# Fitting a nanobody to the surface of CutA

A binder that covers a polar surface must replace the hydrogen bonds that surface makes with water. This site on the divalent-cation tolerance protein CutA, from Campylobacterales, mixes polar groups and charges of both signs with aromatic rings, spread over helices, strands and loops. All structures and outcomes here come from computation rather than measurement.

Target sequence: MNYCIIQTTYDKKKIASKVATMLLAKKLAACIQLNKIKSFYTYENKLHKDSEYILSIKTKKSKYDEIQSFIKATHPYNLPEIICIDITNASEEYLQWIEENVE

Starting nanobody: QVQLQESGGGLVQAGGSLRLSCAASGTTLSINNMGWYRQAPGKERELVAGINKRGTIYYADSVKGRFTISRDNAKNTVYLQMNSLKPEDTAVYYCAVYVALGYSPRGYEEYWGQGTQVTVSS

The predicted pose of the binder on its target:
């Protein structure tokens, strides 16, 4: 499939919302879902529990490199999460909609 | 403790060039993510150019091909070279740095300079 979900996280809702708006305005994504999450991880032998906002960016795989570069260059975190999840199956009408809204 | 000082703003005719500088103390710019922002009267502050610690660069579409961000690590300074200036580029320009907190890959503190005025006359 030529479509994916790209995920990244932010500590502040305002930042996540701005990034979502910018990506949509640039037509780099068709839909972006924003959710509040809890992240659990170990760093330097300590457990961390962070409240964050995750963006789930519905787009074409051909846009991954551009989106990754944008996020890397603008992200406040030292080590931001940027991952690509392939869409292996979806309704034909939804995929058509992604295609029509991503340039 | 962390301080950023912008300089290099001023009045210039359309088509001209300016070079903005952001000098830092209290932190090392080469190991932190940072950006240049601008705010025109009555408008929201917008990101103009960003650079992360690994050298990945972003430019806003409105300035791409005309503006260049660069770093001089020896001087602990970031530059914004602004060529082919347009009246629409008139704004206060700010630099910002996101200083990583040593306890977390996600923790940071945000610091801003005072801003420098850029005015482009027609």

Numbering is sequential along each chain, with no antibody scheme. Each round mutates the parent sequence, the best nanobody so far, and is judged against it.

## CDR3 and the neighbouring CDR2

Round 1. Nanobody Y98 rests on target P76, while G102 grazes target Y43 and E44. What does Y98W+G102R do?

Prediction: The pair is deleterious, and no reliable pose emerges. Either larger side chain might crowd the interface.

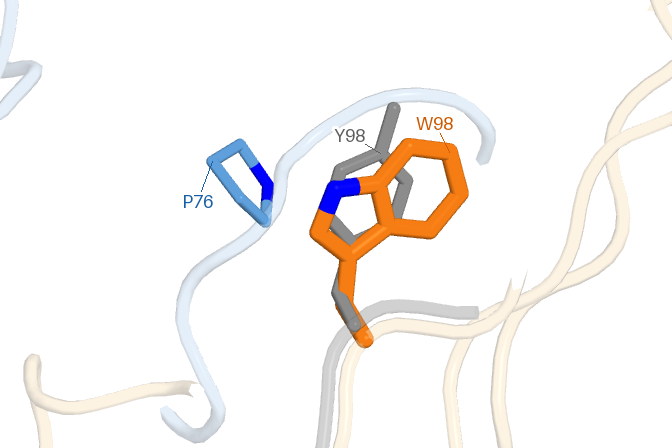
Y98W beside target P76, with the old side chain gray, the new one orange and target residues blue. Throughout, dashed lines are the polar contacts of just the one model drawn; some don't hold up in repeat predictions, and the text doesn't count them.

Round 2. Y108 hydrogen-bonds to target D11 and packs against D11, P76 and Y77. How does Y108H fare?

Prediction: It is strongly deleterious, leaving the pose uncertain. Histidine probably lacks the reach to both cover the target's rings and bond to the aspartate.

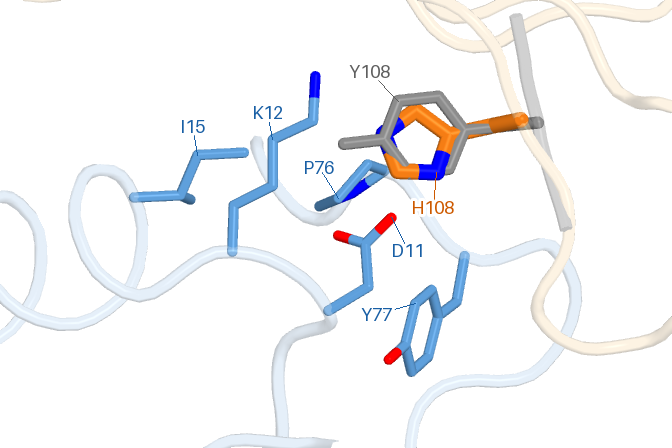
Y108H with target D11, P76 and Y77.

Round 3. In CDR2, K53 hydrogen-bonds to target N78, including its backbone. What follows from K53R?

Prediction: The change is neutral. Arginine packs against N78 instead, so the lysine's bonds seem replaceable.

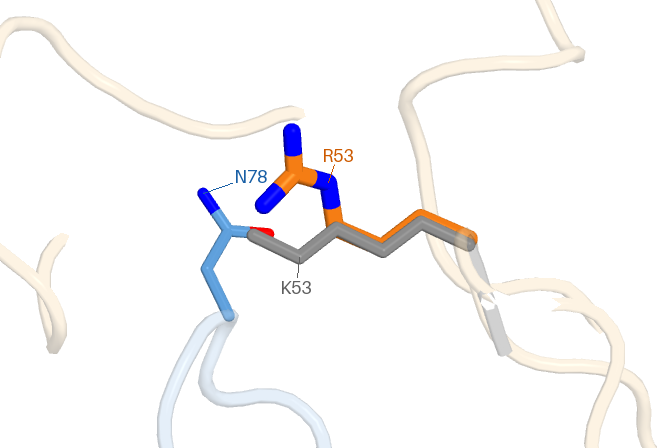
K53R beside target N78.

Round 4. I57 brushes target A73. R106 lies against target Y41, E52 and Y77, forming salt bridges with D50 and E52. What about I57V+R106P?

Prediction: Together they are strongly deleterious, with no dependable pose. Proline is the likelier cause, since it removes the charge and constrains the backbone, but it is not tested alone.

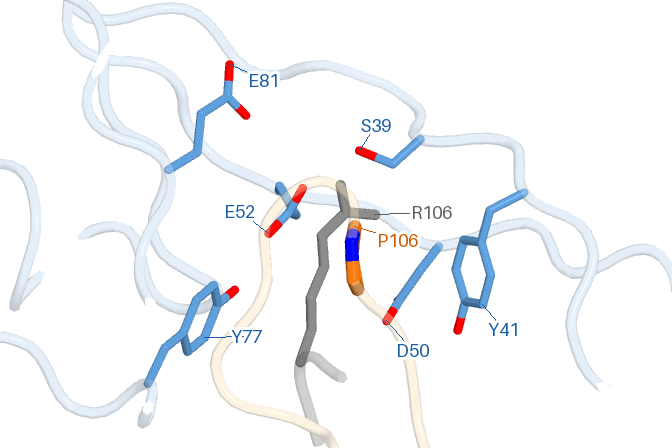
R106P with target Y41, D50, E52 and Y77.

Round 5. Y98 sits on target P76. What is the effect of Y98F?

Prediction: Removing the hydroxyl is neutral. Phenylalanine still covers P76, suggesting that the ring supplies the contact.

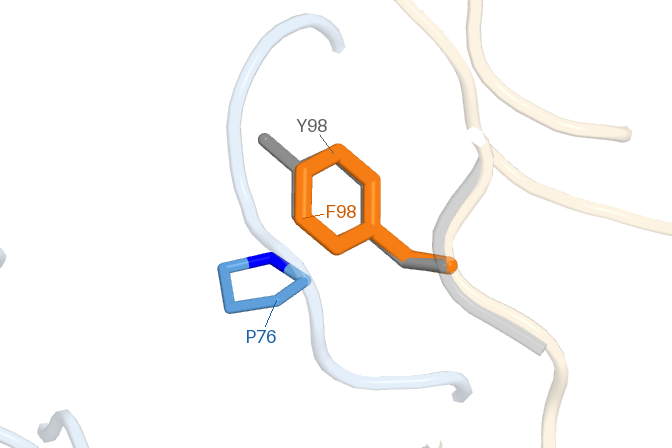
Y98F beside target P76.

Round 6. The backbone of Y103 hydrogen-bonds to target H48. How does Y103N compare?

Prediction: It is beneficial and becomes the parent sequence. The backbones of nanobody N103 and S104 now bond to target Y43, and S104 also packs on Y43 and bonds to N78. Nanobody K53 loses its bond to the N78 backbone, and P105 leaves target Y41. The smaller side chain may let CDR3 settle differently.

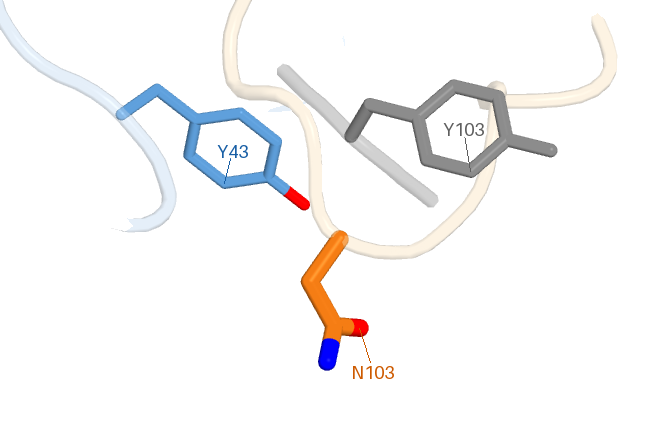
Y103N near target Y43, with the old binder laid onto the new pose.

Round 7. L101 only skims target Y43. Does L101I matter?

Prediction: The swap is neutral. Isoleucine makes no lasting contact, and nanobody S104 loses its bond to target N78 at no evident cost.

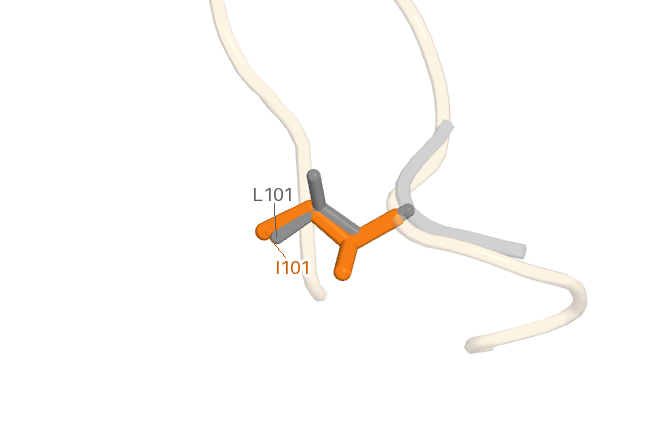
L101I, with no target residue near enough to draw.

## CDR2 and the helical face

Round 8. Y58 packs against target M22, F70 and T74. What does Y58I do?

Prediction: This mutation is deleterious. Isoleucine touches only F70 and A73, and nanobody T56 slips off target K72. A branched chain probably covers this hydrophobic patch less well than a broad ring.

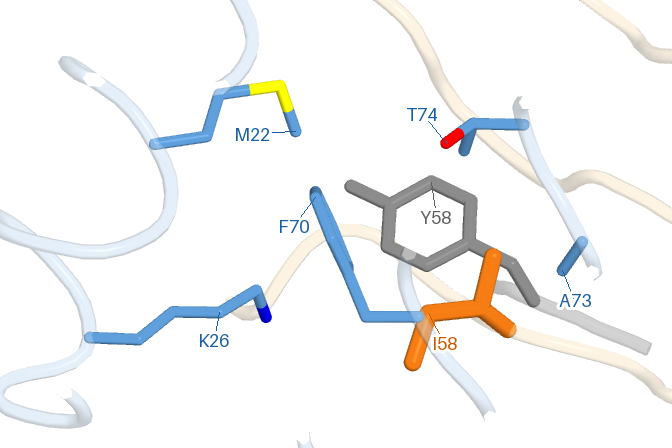
Y58I with target M22, F70, A73 and T74.

Round 9. N52 packs on target K72 and hydrogen-bonds to its backbone, while L101 brushes target Y43. What comes of N52Y+L101Y?

Prediction: The combination is deleterious. Y52 keeps the packing without the bond, Y101 remains marginal, and nanobody E110 loses a salt bridge to target K12. Losing the amide may matter, though neither mutation is isolated.

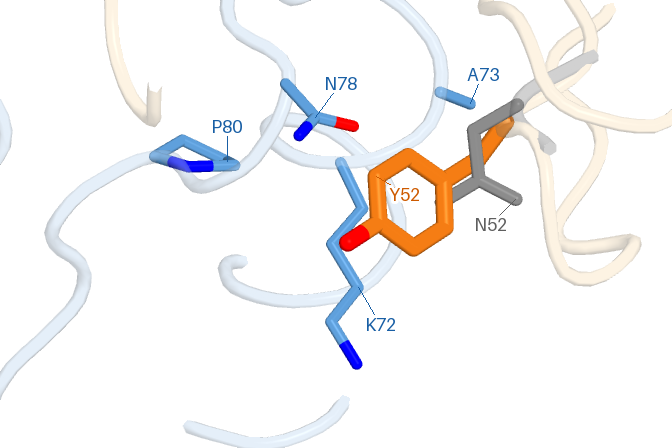
N52Y with target K72, A73 and N78.

Round 10. Y58 covers target M22, F70 and T74, and Y98 covers P76. How does Y58W+Y98H fare?

Prediction: The pair is beneficial, and both mutations enter the parent sequence. W58 packs on F70 and H98 on P76. Nanobody N32 now bonds to the P76 backbone and packs against target Y77 and N78, while N33, A100 and S104 each give up contact. This rearrangement may explain the gain, but neither mutation can claim it alone.

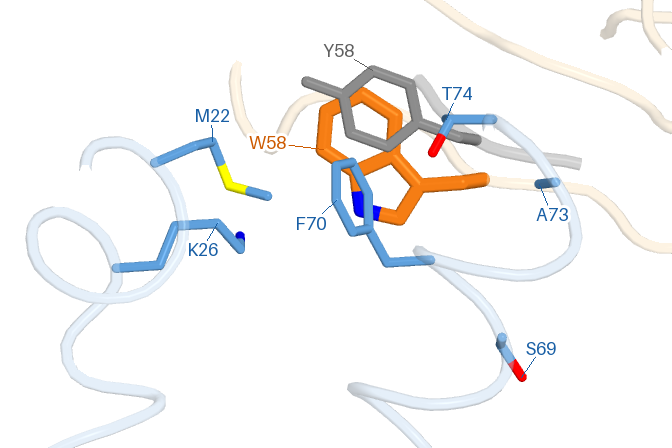
Y58W with target M22, F70 and T74.

## Where the target's helix meets its loop

Round 11. N33 hydrogen-bonds to the backbone of target H75, and R54 to that of N78. What does N33T+R54D do?

Prediction: The result is deleterious. T33 packs on target T74 and D54 forms a salt bridge with K72, but both original bonds vanish and nanobody N32 leaves the target's loop. Those losses may outweigh the new charge pair.

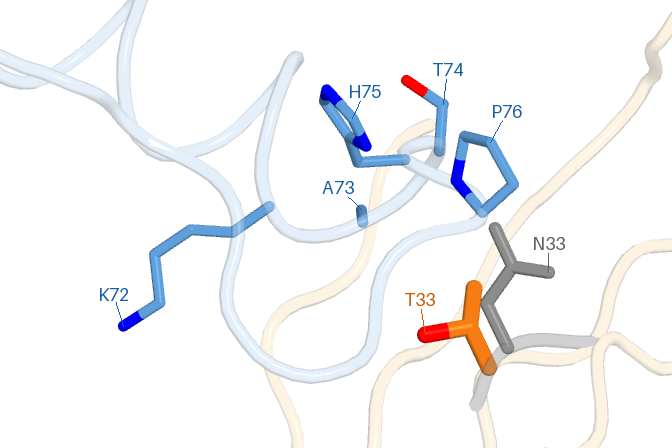
N33T with target T74, H75 and P76.

Round 12. N32 engages target P76, Y77 and N78. R106 packs on target Y41 and Y77 and pairs with D50 and E52. What about N32D+R106Q?

Prediction: These mutations are jointly deleterious. D32 retains only packing on N78, plausibly because aspartate cannot donate a hydrogen bond to the P76 backbone. Q106 keeps the tyrosine contacts and bonds to Y77, but cannot form salt bridges. Either loss could be responsible.

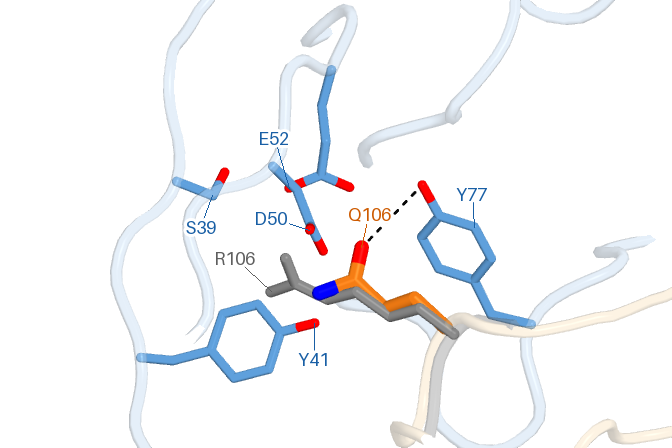
R106Q with target Y41, D50, E52 and Y77.

Round 13. T56 lies against target S69 and K72. How does T56E compare?

Prediction: It is strongly deleterious, despite a new salt bridge to K72. The S69 contact disappears, and nanobody N32 disengages from the loop. Reaching the lysine may shift the binder, and an exposed charge pair often repays little.

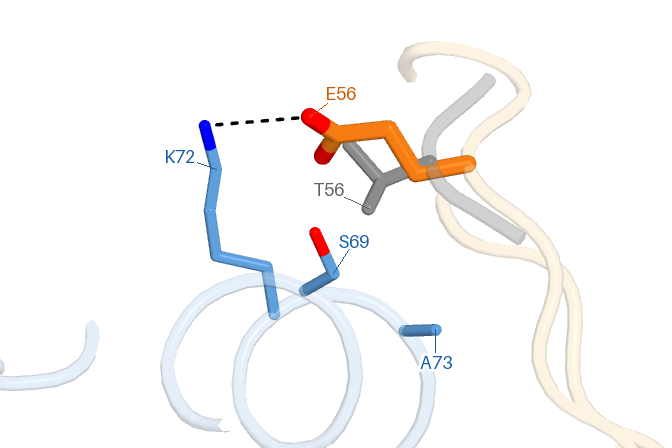
T56E with target S69, K72 and A73.

Round 14. G50 grazes target A73, and R54 bonds to the target's N78 backbone. What follows from G50F+R54F?

Prediction: Strongly deleterious, with no trustworthy pose. A ring may not fit where glycine sat, and F54 lacks arginine's hydrogen-bond donors, but these effects cannot be separated.

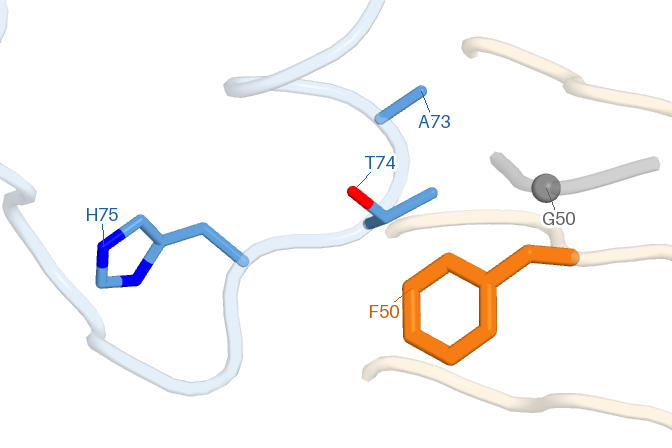
G50F with target A73, T74 and H75.

Round 15. T56 touches target S69 and K72, and W58 touches F70. What does T56I+W58F do?

Prediction: The pair is deleterious. I56 keeps the same partners and F58 reaches target M22, F70 and T74, while nanobody R106 loses its salt bridge to target D50. The local contacts do not explain the decline.

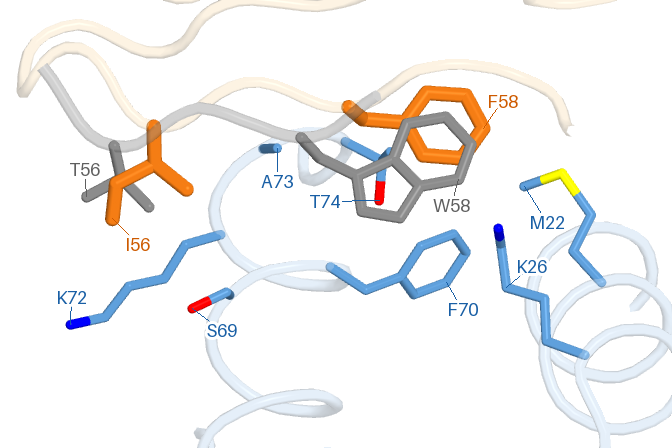
T56I+W58F with target M22, S69, F70, K72 and T74.

Round 16. R54 bonds to the backbone of target N78. How does R54D fare alone?

Prediction: By itself it is deleterious. Aspartate scarcely reaches target K72, and nanobody N32 again lets go of the loop. Losing arginine's donor may loosen this region, and R54D could account for round 11.

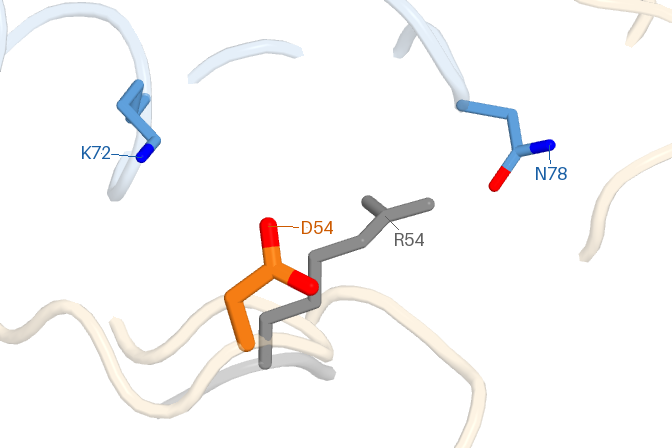
R54D with target K72 and N78.

Round 17. L29 has no lasting target contact, and N33 bonds to the backbone of target H75. What comes of L29G+N33T?

Prediction: The combination is beneficial and becomes the parent sequence. T33 keeps the H75 bond and adds packing on target T74, as suits a side chain with both a hydroxyl and a methyl. G29 makes no steady contact but may relax CDR1, so the credit remains undivided.

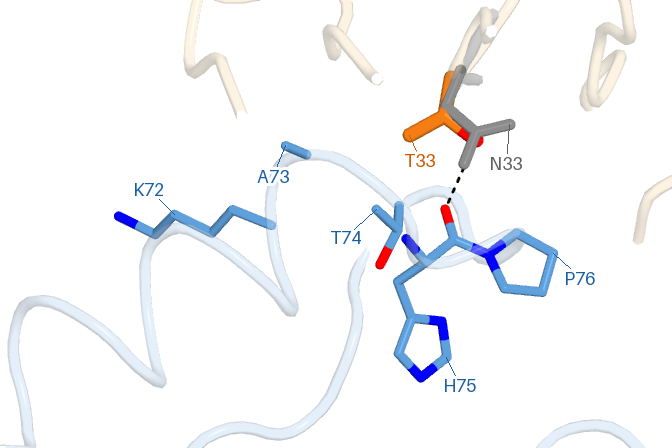
N33T with target T74 and H75.

Round 18. K53 bonds to target N78, and T56 packs on S69 and K72. What is the effect of K53R+T56I?

Prediction: The outcome is neutral, and both positions keep their contacts. Isoleucine seems tolerated at 56, which points toward W58F as the cost in round 15.

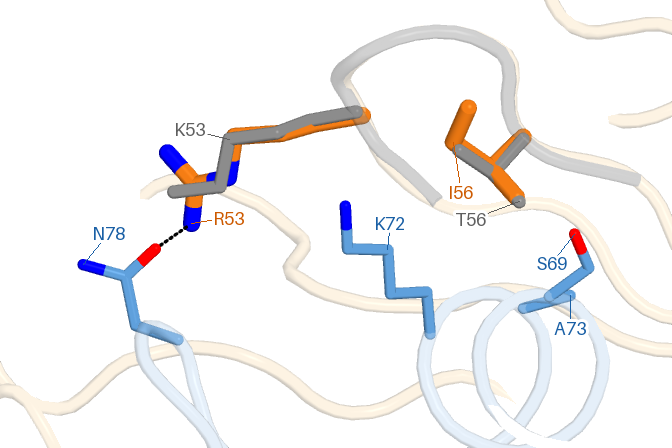
K53R+T56I with target S69, K72 and N78.

Round 19. I57 brushes target A73. Does I57T matter?

Prediction: It is neutral. Threonine only skims target S69 and A73, so this side chain probably contributes little.

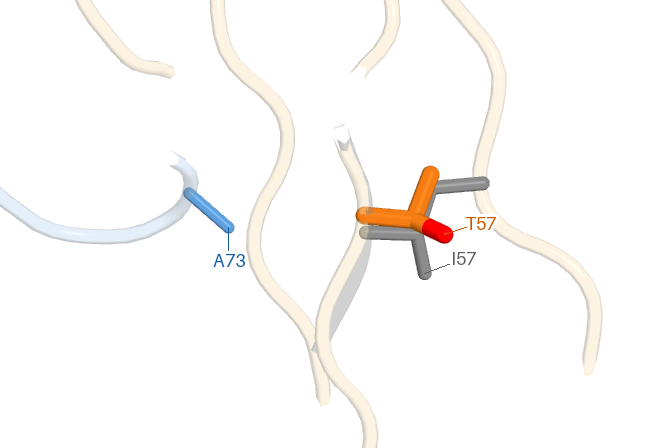
I57T beside target A73.

## The whole interface

The best design comes from round 17 and carries L29G+N33T+Y58W+Y98H+Y103N. It is predicted to be far better than the start, with a confidently modelled interface.

Its sequence: QVQLQESGGGLVQAGGSLRLSCAASGTTGSINTMGWYRQAPGKERELVAGINKRGTIWYADSVKGRFTISRDNAKNTVYLQMNSLKPEDTAVYYCAVHVALGNSPRGYEEYWGQGTQVTVSS

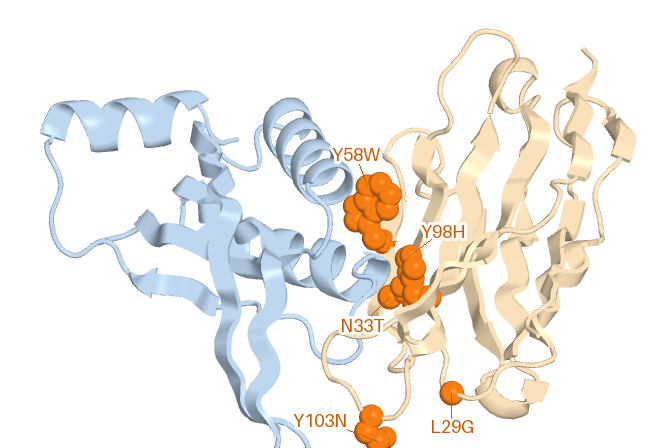
The final complex, with the target pale blue, the binder pale orange and side chains that differ from the start as orange spheres.

Along the target's K72 to L79 stretch, the predictions favor small polar side chains that meet exposed backbone: nanobody N52 at K72, T33 at H75 and N32 at P76. Nanobody P105 adds main-chain bonds to N78 and L79, and asparagine is preferred to tyrosine at 103, beside target Y43.

Rings suit the hydrophobic patches. The predictions favor a large aromatic at nanobody 58 over target M22 and F70, a modest ring at 98 on P76, and tyrosine at 108 between D11 and Y77. They also appear to favor arginine at 106, facing target D50 and E52, and an uncharged, branched residue at 56. Nanobody positions 53, 57 and 101 tolerate the modest swaps tried.

The predictions disfavor acids at nanobody 54 and 56, even though target K72 is within reach, and histidine at 108. Bulky residues at 50, 52 and 102 are also suspect, though they are tested only alongside other mutations.